# Side-chain requirements of a minibinder against a syntaxin-like domain

The binder covered a helical surface of a syntaxin-like protein-domain-containing protein from *Syncephalis pseudoplumigaleata*, where nonpolar side chains lay among glutamines and basic residues. The 63-residue minibinder had two helices and met this surface mainly through the second. All structures were computed rather than measured, so every effect on binding described here is a prediction.

Target sequence: MSFYDLEAGLSAGASTPANALRSGLQSHDPAYTELISRIQTRVLTSNSNNTRIQRLIQRLGTHNDSPKNHDELHTLLEETHKLVCDTMADIKRLGSFPGKTPQEMKARKVEQQRLSRDYQMVIDKFKGAQQFAAERLQTLKIRAEAQHKLNANIRLQQVMENDITFNESMIQQRDE

Starting binder: MSLADKFLDKASKIAKKSTKAAKGDGKEWFELVDAYLDVVLEYLSYIINGGSDDDEKKKKKKK

Each trial introduced substitutions into the running best, initially the starting binder.

## D38F/Y43K

In the binder's second helix, D38 formed a salt bridge with target K127, and Y43 rested against target M88. Set against the running best, the variant was predicted to be a far weaker binder. It could not be placed reliably on the target, perhaps because an ion pair and a nonpolar contact were removed together.

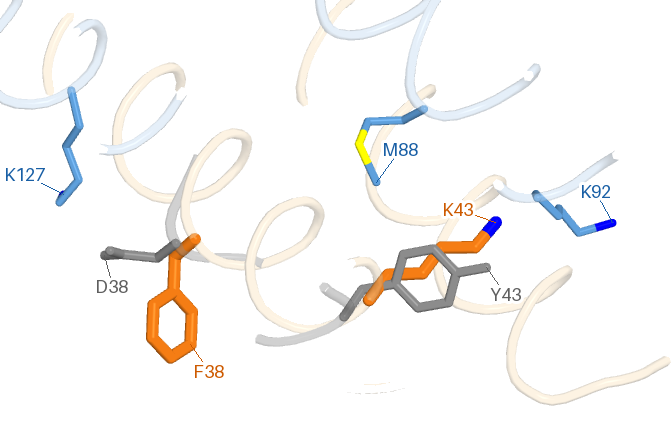
Y43K and D38F, laid onto the earlier design's pose, with old side chains in gray, new ones in orange and target M88, K92 and K127 in blue. Throughout, dashed lines are the polar contacts of just the one model drawn; the text counts only contacts that most of the models share.

## D5Q/W29R/D34Y/I47Y

First-helix D5 grazed target K92. On the second helix, W29 met target L77 and E78, D34 bonded to K127 and Q131, and I47 lay against Q112, Q113 and S116. These substitutions greatly loosened modelled binding. R29 paired with target E78 and Y47 hydrogen-bonded to Q112, but these gains apparently could not offset losses that included the K127 salt bridge at position 34.

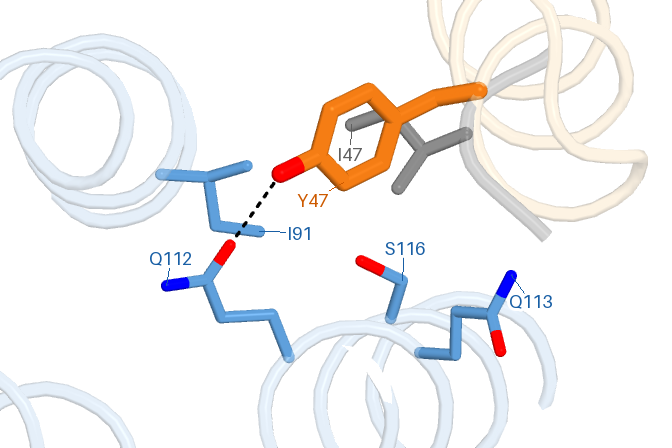
I47Y beside target I91, Q112, Q113 and S116.

## D38E/N49S

Binder D38 paired with target K127, while N49, late in the second helix, only brushed Q113. In the prediction, this mutant looked like neither a gain nor a loss. E38 kept the salt bridge and S49 remained marginal, suggesting that either acid could serve at position 38.

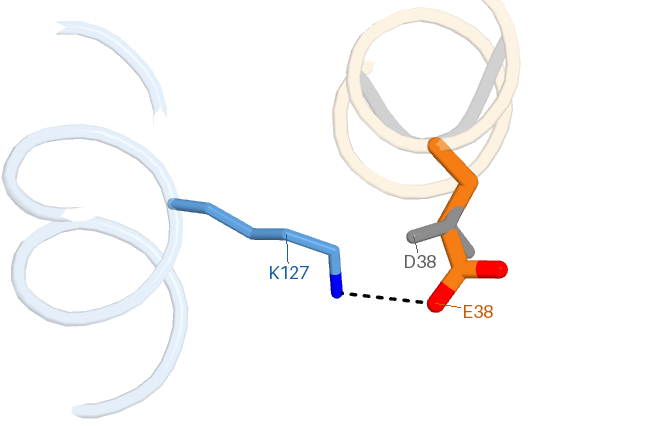
D38E beside target K127.

## A4G/L41F

First-helix A4 had no lasting target contact, whereas second-helix L41 lay against target Q120 and I123. It seemed from the model that this variant bound more strongly, and it became the running best. F41 lay against target Q120 with a backbone hydrogen bond, and binder L44 gained contact with Y119. G4 stayed clear of the target, making a better fit around the ring plausible, although neither substitution was tested alone.

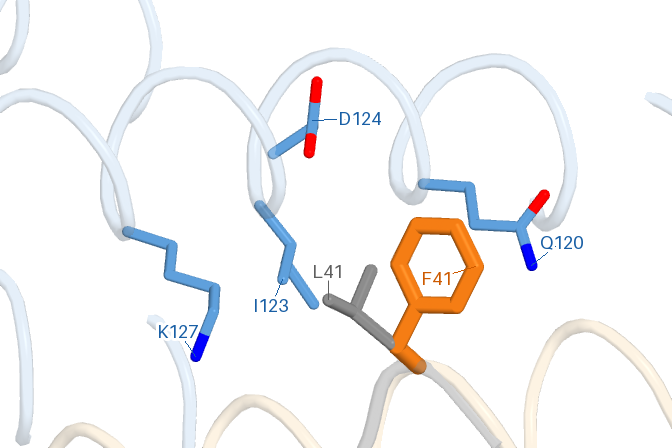
L41F beside target Q120, I123, D124 and K127.

## E28L/W29Y

Early in the second helix, E28 made no consistent contact, while W29 covered target L77, E78 and H81. Compared with the running best, the variant was computed to be a weaker binder. Y29 only skimmed those residues, L28 found no partner, and binder S18 lost its hydrogen bond to target H81. Reduced coverage or an exposed leucine may have contributed.

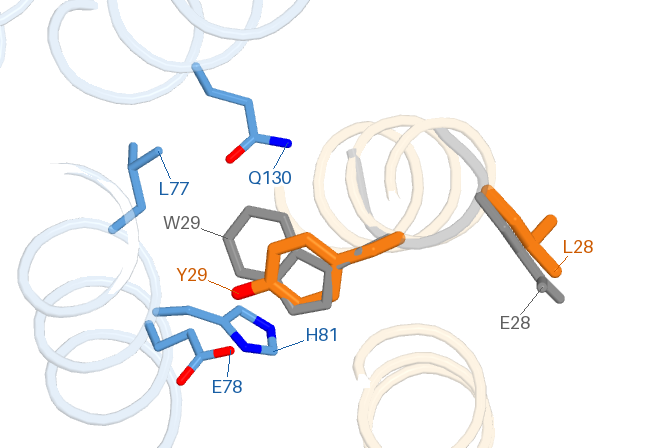
W29Y and E28L near target L77, E78, H81 and Q130.

## L44S/I48L

Binder L44 sat among target M88, I91, S116, Y119 and Q120. A turn later, I48 met S116, R117 and Q120 and made a backbone hydrogen bond to Q113. Engineered into the running best, the pair sharply loosened predicted binding. S44 offered only a hydrogen bond to target Q120, and L48 touched just Q113 and R117. Serine was probably too small and polar to fill the leucine's site.

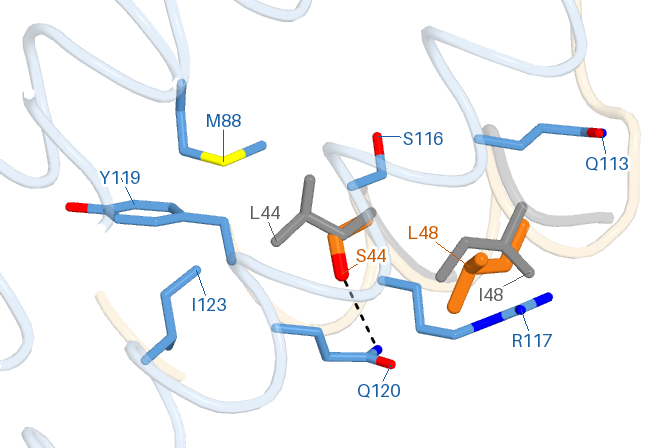
L44S and I48L near target M88, Q113, S116, R117, Y119 and Q120.

## W29Y/V33A/L37F/F41L

Along the second helix, W29 met target L77, E78 and H81; V33 met H81 and Q130; L37 met I123, F126 and K127; and F41 met Q120. The mutant looked like a large step backward in the model. Y29 retained only target L77, A33 scarcely reached its partners, and L41 touched Q120 and I123. F37 added V84 and Q130, so its broader contact was either a strained fit or outweighed by losses elsewhere.

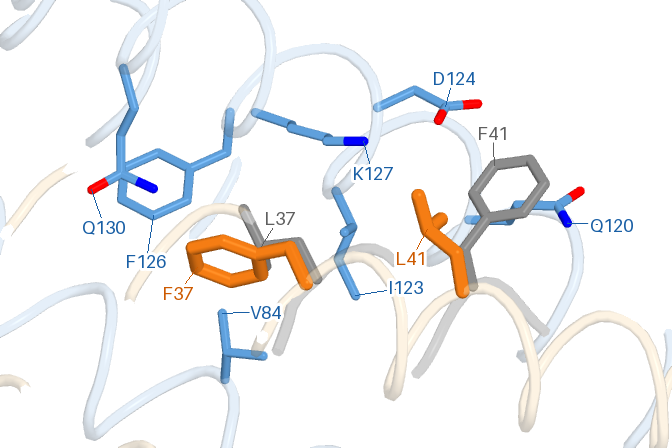
L37F and F41L near target V84, Q120, I123, F126, K127 and Q130.

## L37Q/D38E

Binder L37 nestled against target I123, F126 and K127, beside the D38 salt bridge to K127. The variant was predicted to bind far less strongly than the running best. Both new residues kept the same partners. Because D38E had been tolerated earlier, the likelier cause was Q37, which placed a polar amide against nonpolar side chains.

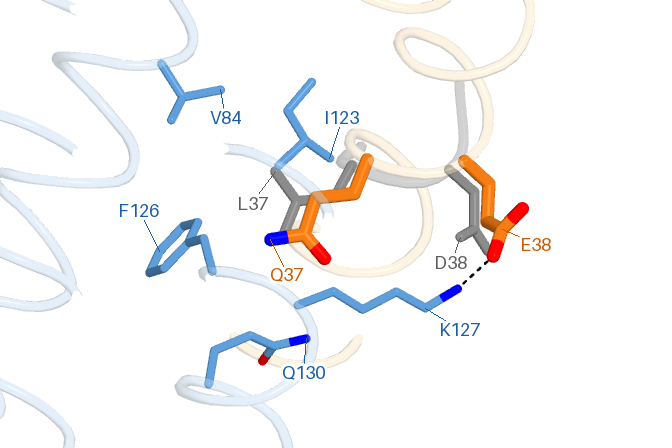
L37Q and D38E near target V84, I123, F126, K127 and Q130.

## K27L/D38Y/F41L/L44F

On the second helix, K27 had no regular partner, D38 paired with target K127, F41 met Q120, and L44 occupied the site between M88 and Y119. Against the running best, this was a much weaker binder in the prediction. L27 reached target Q138, and both L41 and F44 added I123, but Y38 lost contact. The missing salt bridge or crowding by F44 could account for the decline.

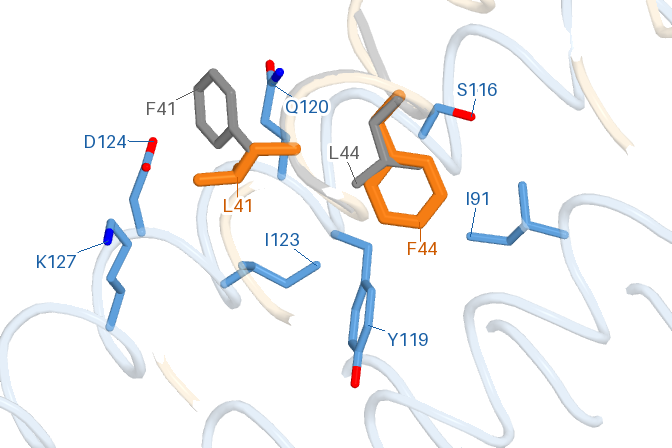
L44F and F41L near target I91, S116, Y119, Q120 and I123.

## V33L/S45T

Second-helix V33 touched target H81 and Q130, and S45 hydrogen-bonded to Q120. Together, the substitutions loosened computed binding. L33 added target F126 and T45 kept the hydrogen bond, but the binder lost contacts from S18 to H81 and from L44 to I91. The larger side chains may have disturbed the seating of the helices.

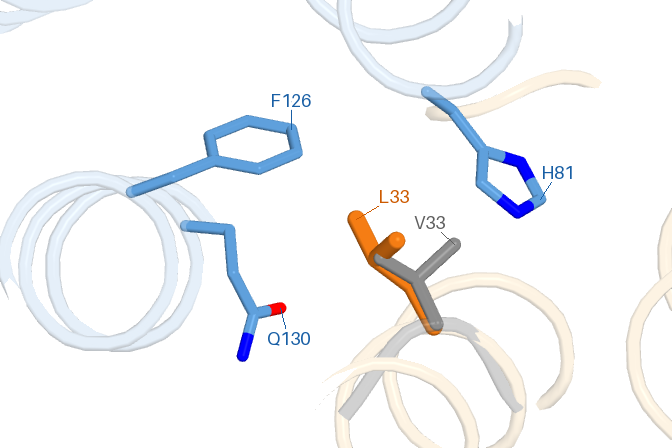
V33L beside target H81, F126 and Q130.

## S18P/A22K/F30A/D38A

First-helix S18 hydrogen-bonded to target H81, while A22 had no stable partner. Second-helix F30 spanned target L77, Q130, A134 and L137, and D38 paired with K127. The modelled mutant looked like a major setback. P18, K22 and A38 made no lasting contact, and A30 only grazed target Q130 and A134. Lost aromatic bulk, the missing acid and a helix-disrupting proline were all plausible causes.

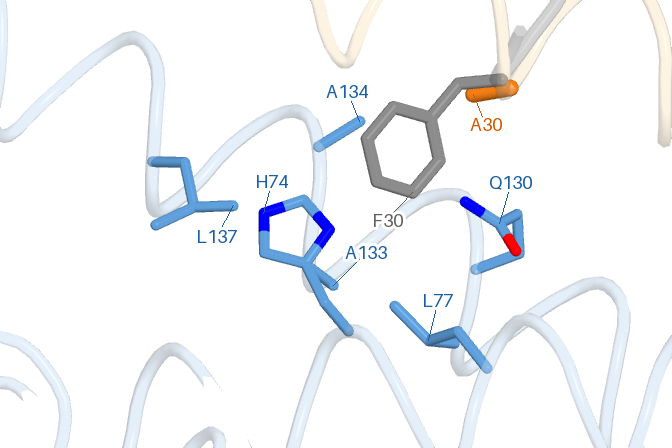
F30A near target L77, Q130, A133, A134 and L137.

## A15L/W29Y/E31K/Y43F

First-helix A15 brushed target H81 and C85. On the second helix, W29 covered target L77, E78 and H81, E31 had no consistent partner, and Y43 met M88. This variant appeared to bind more strongly in the model, and all its substitutions were carried forward.

L15 settled against target H81, and F43 reached I91 and K92 as well as M88. Binder D5 gained target K92, and L8 gained M88 and A89. Y29 made only slight contact and K31 none. Closer nonpolar packing probably outweighed the lost S18 and D34 hydrogen bonds, though no single substitution could be credited.

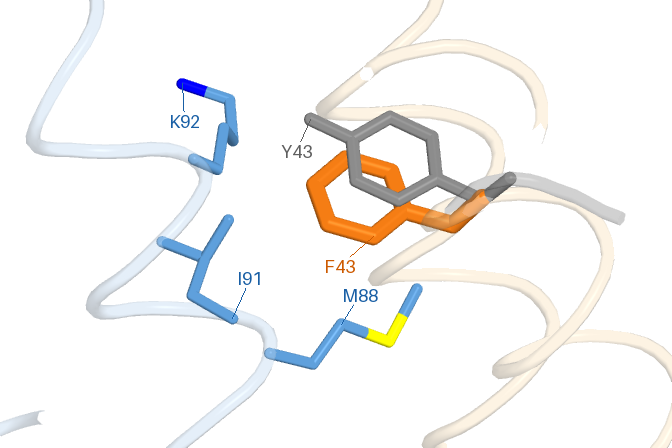
Y43F beside target M88, I91 and K92.

## V33S/D34I/F43L/I47T

In the second helix, V33 met target H81 and Q130, D34 paired with K127, F43 covered M88, I91 and K92, and I47 touched Q112. Relative to the running best, the variant was predicted to be a far weaker binder. The pose shifted, and binder D5 and L8 lost their contacts. S33 hydrogen-bonded to its partners and T47 added target S116, but I34 could not form a salt bridge and L43 kept only M88. Those losses may have unseated the binder.

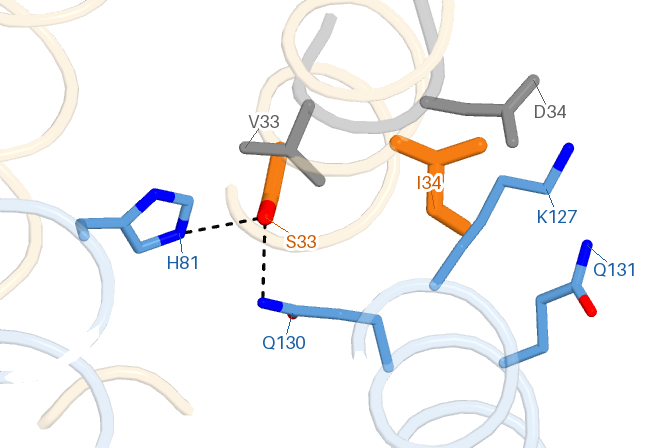
D34I and V33S near target H81, K127, Q130 and Q131.

## G50W/K58R

In the binder's terminal loop, G50 lightly touched target K109 and Q113, and K58 had no lasting partner. The substitutions severely loosened predicted binding. W50 merely brushed target Q113 and R58 stayed free, so contacts did not explain the result. Glycine may have allowed a backbone turn that tryptophan resisted.

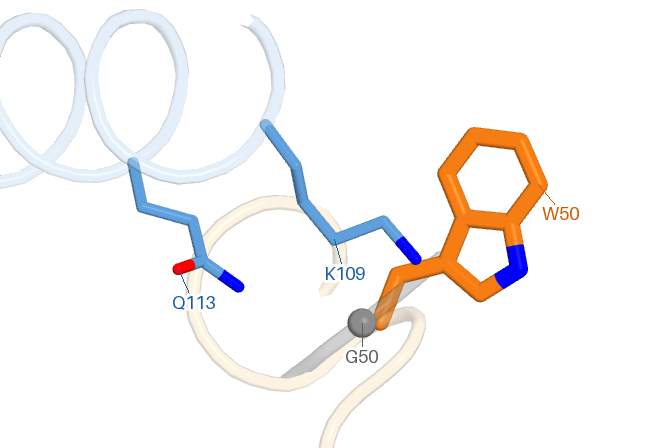
G50W near target K109 and Q113.

## D34K/V40I

Second-helix D34 formed a salt bridge with target K127, and V40 sat against V84, M88 and I123. As modelled, the mutant looked like a large step backward. K34 lost contact, plausibly repelled by the target's lysine. I40 kept the same partners, but its bulk may also have mattered, since binder Y36 lost its hydrogen bond to the backbone of target C85.

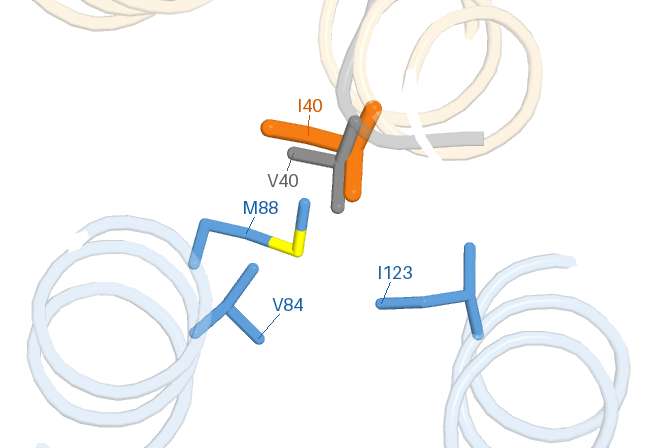
V40I beside target V84, M88 and I123.

## D25N/F41L

D25, in the loop between the helices, grazed target K141, while F41 contacted Q120, I123 and D124. The variant seemed to bind about as strongly in the prediction, and the running best was retained. N25 lost its slight contact, and L41 met target Q120, I123 and K127. The ring therefore appeared dispensable here, tempering the reading of the earlier A4G/L41F gain.

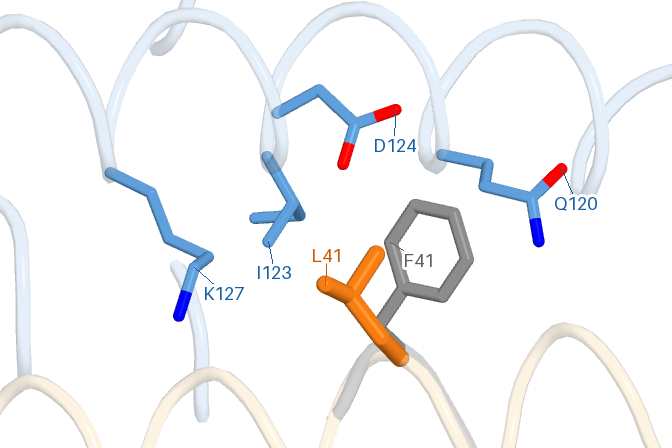
F41L beside target Q120, I123, D124 and K127.

## L15A/G24S/F41L/F43Y

Binder L15 rested on target H81, loop residue G24 had no regular partner, F41 met Q120, I123 and D124, and F43 covered M88, I91 and K92. Set against the running best, the variant was computed to be a much weaker binder. A15 only skimmed target H81 and C85, Y43 kept just M88, and S24 stayed free. L41 still met Q120 and I123 and had just been tolerated, so the reversions at 15 and 43 were likelier causes, although G24S could not be excluded.

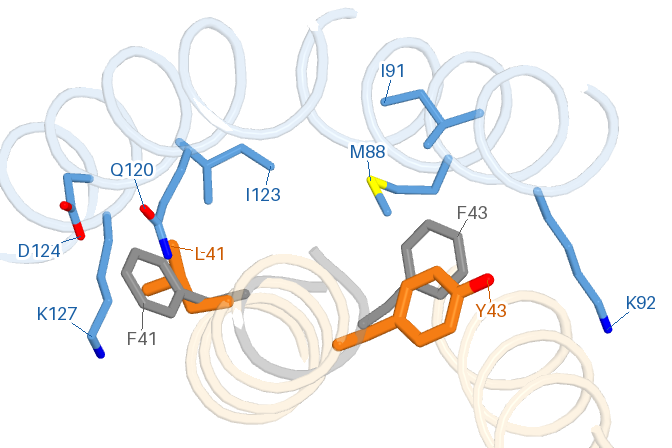
F41L and F43Y near target M88, I91, K92, Q120 and I123.

## K58Y/K59E

Neither lysine in the binder's tail held a contact with the target. Introduced into the running best, the substitutions preserved predicted binding and were not kept. Both new residues also stayed clear, suggesting that these positions mattered little, although binder Y29 gained a hydrogen bond to target H81.

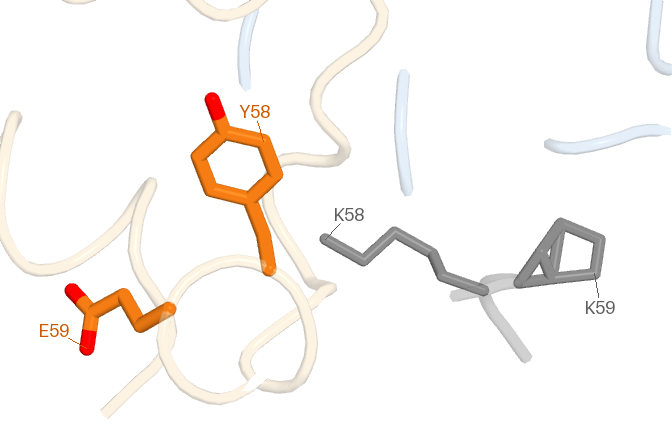
K59E and K58Y, with the old binder laid onto the new pose and no target residue close enough to draw.

## The resulting design and the target's preferences

The best design combined A4G/L41F with A15L/W29Y/E31K/Y43F. It was predicted to bind far better than the starting binder, through a confidently modelled interface.

Final binder: MSLGDKFLDKASKILKKSTKAAKGDGKEYFKLVDAYLDVVFEFLSYIINGGSDDDEKKKKKKK

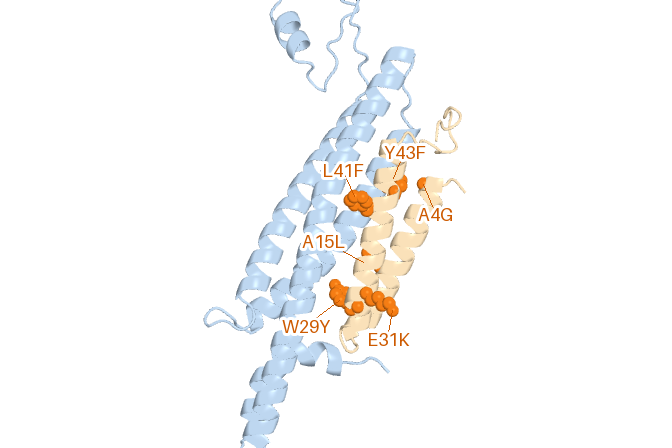
The final complex, with the target in pale blue, the binder in pale orange and side chains differing from the start as orange spheres.

Although substitutions were always tested in groups, the predictions favored a nonpolar stripe along the binder's second helix: F30 against target A133, A134 and L137; V33 against H81 and Q130; L37 against I123 and F126; V40 against V84 and M88; and L44 against I91 and Y119. Leucine or phenylalanine served at 41. The preferred design also placed F43 over target M88, I91 and K92, with first-helix L8 on M88 and A89 and L15 on H81.

Among polar contacts, the predictions favored acids at binder positions 34 and 38 facing target K127, with glutamate acceptable at 38. Binder D5 paired with target K92, while Y36 hydrogen-bonded to the backbone of H81 and C85, S45 to Q120, and the I48 backbone to Q113.

The models disfavored variants that removed either acid facing target K127, put polar residues at binder 33, 37, 43 or 44, shrank F30 or replaced G50 with tryptophan. Added bulk at 33, 37, 40 or 44 also accompanied weaker predicted binding, suggesting that this surface rewarded fit more than size.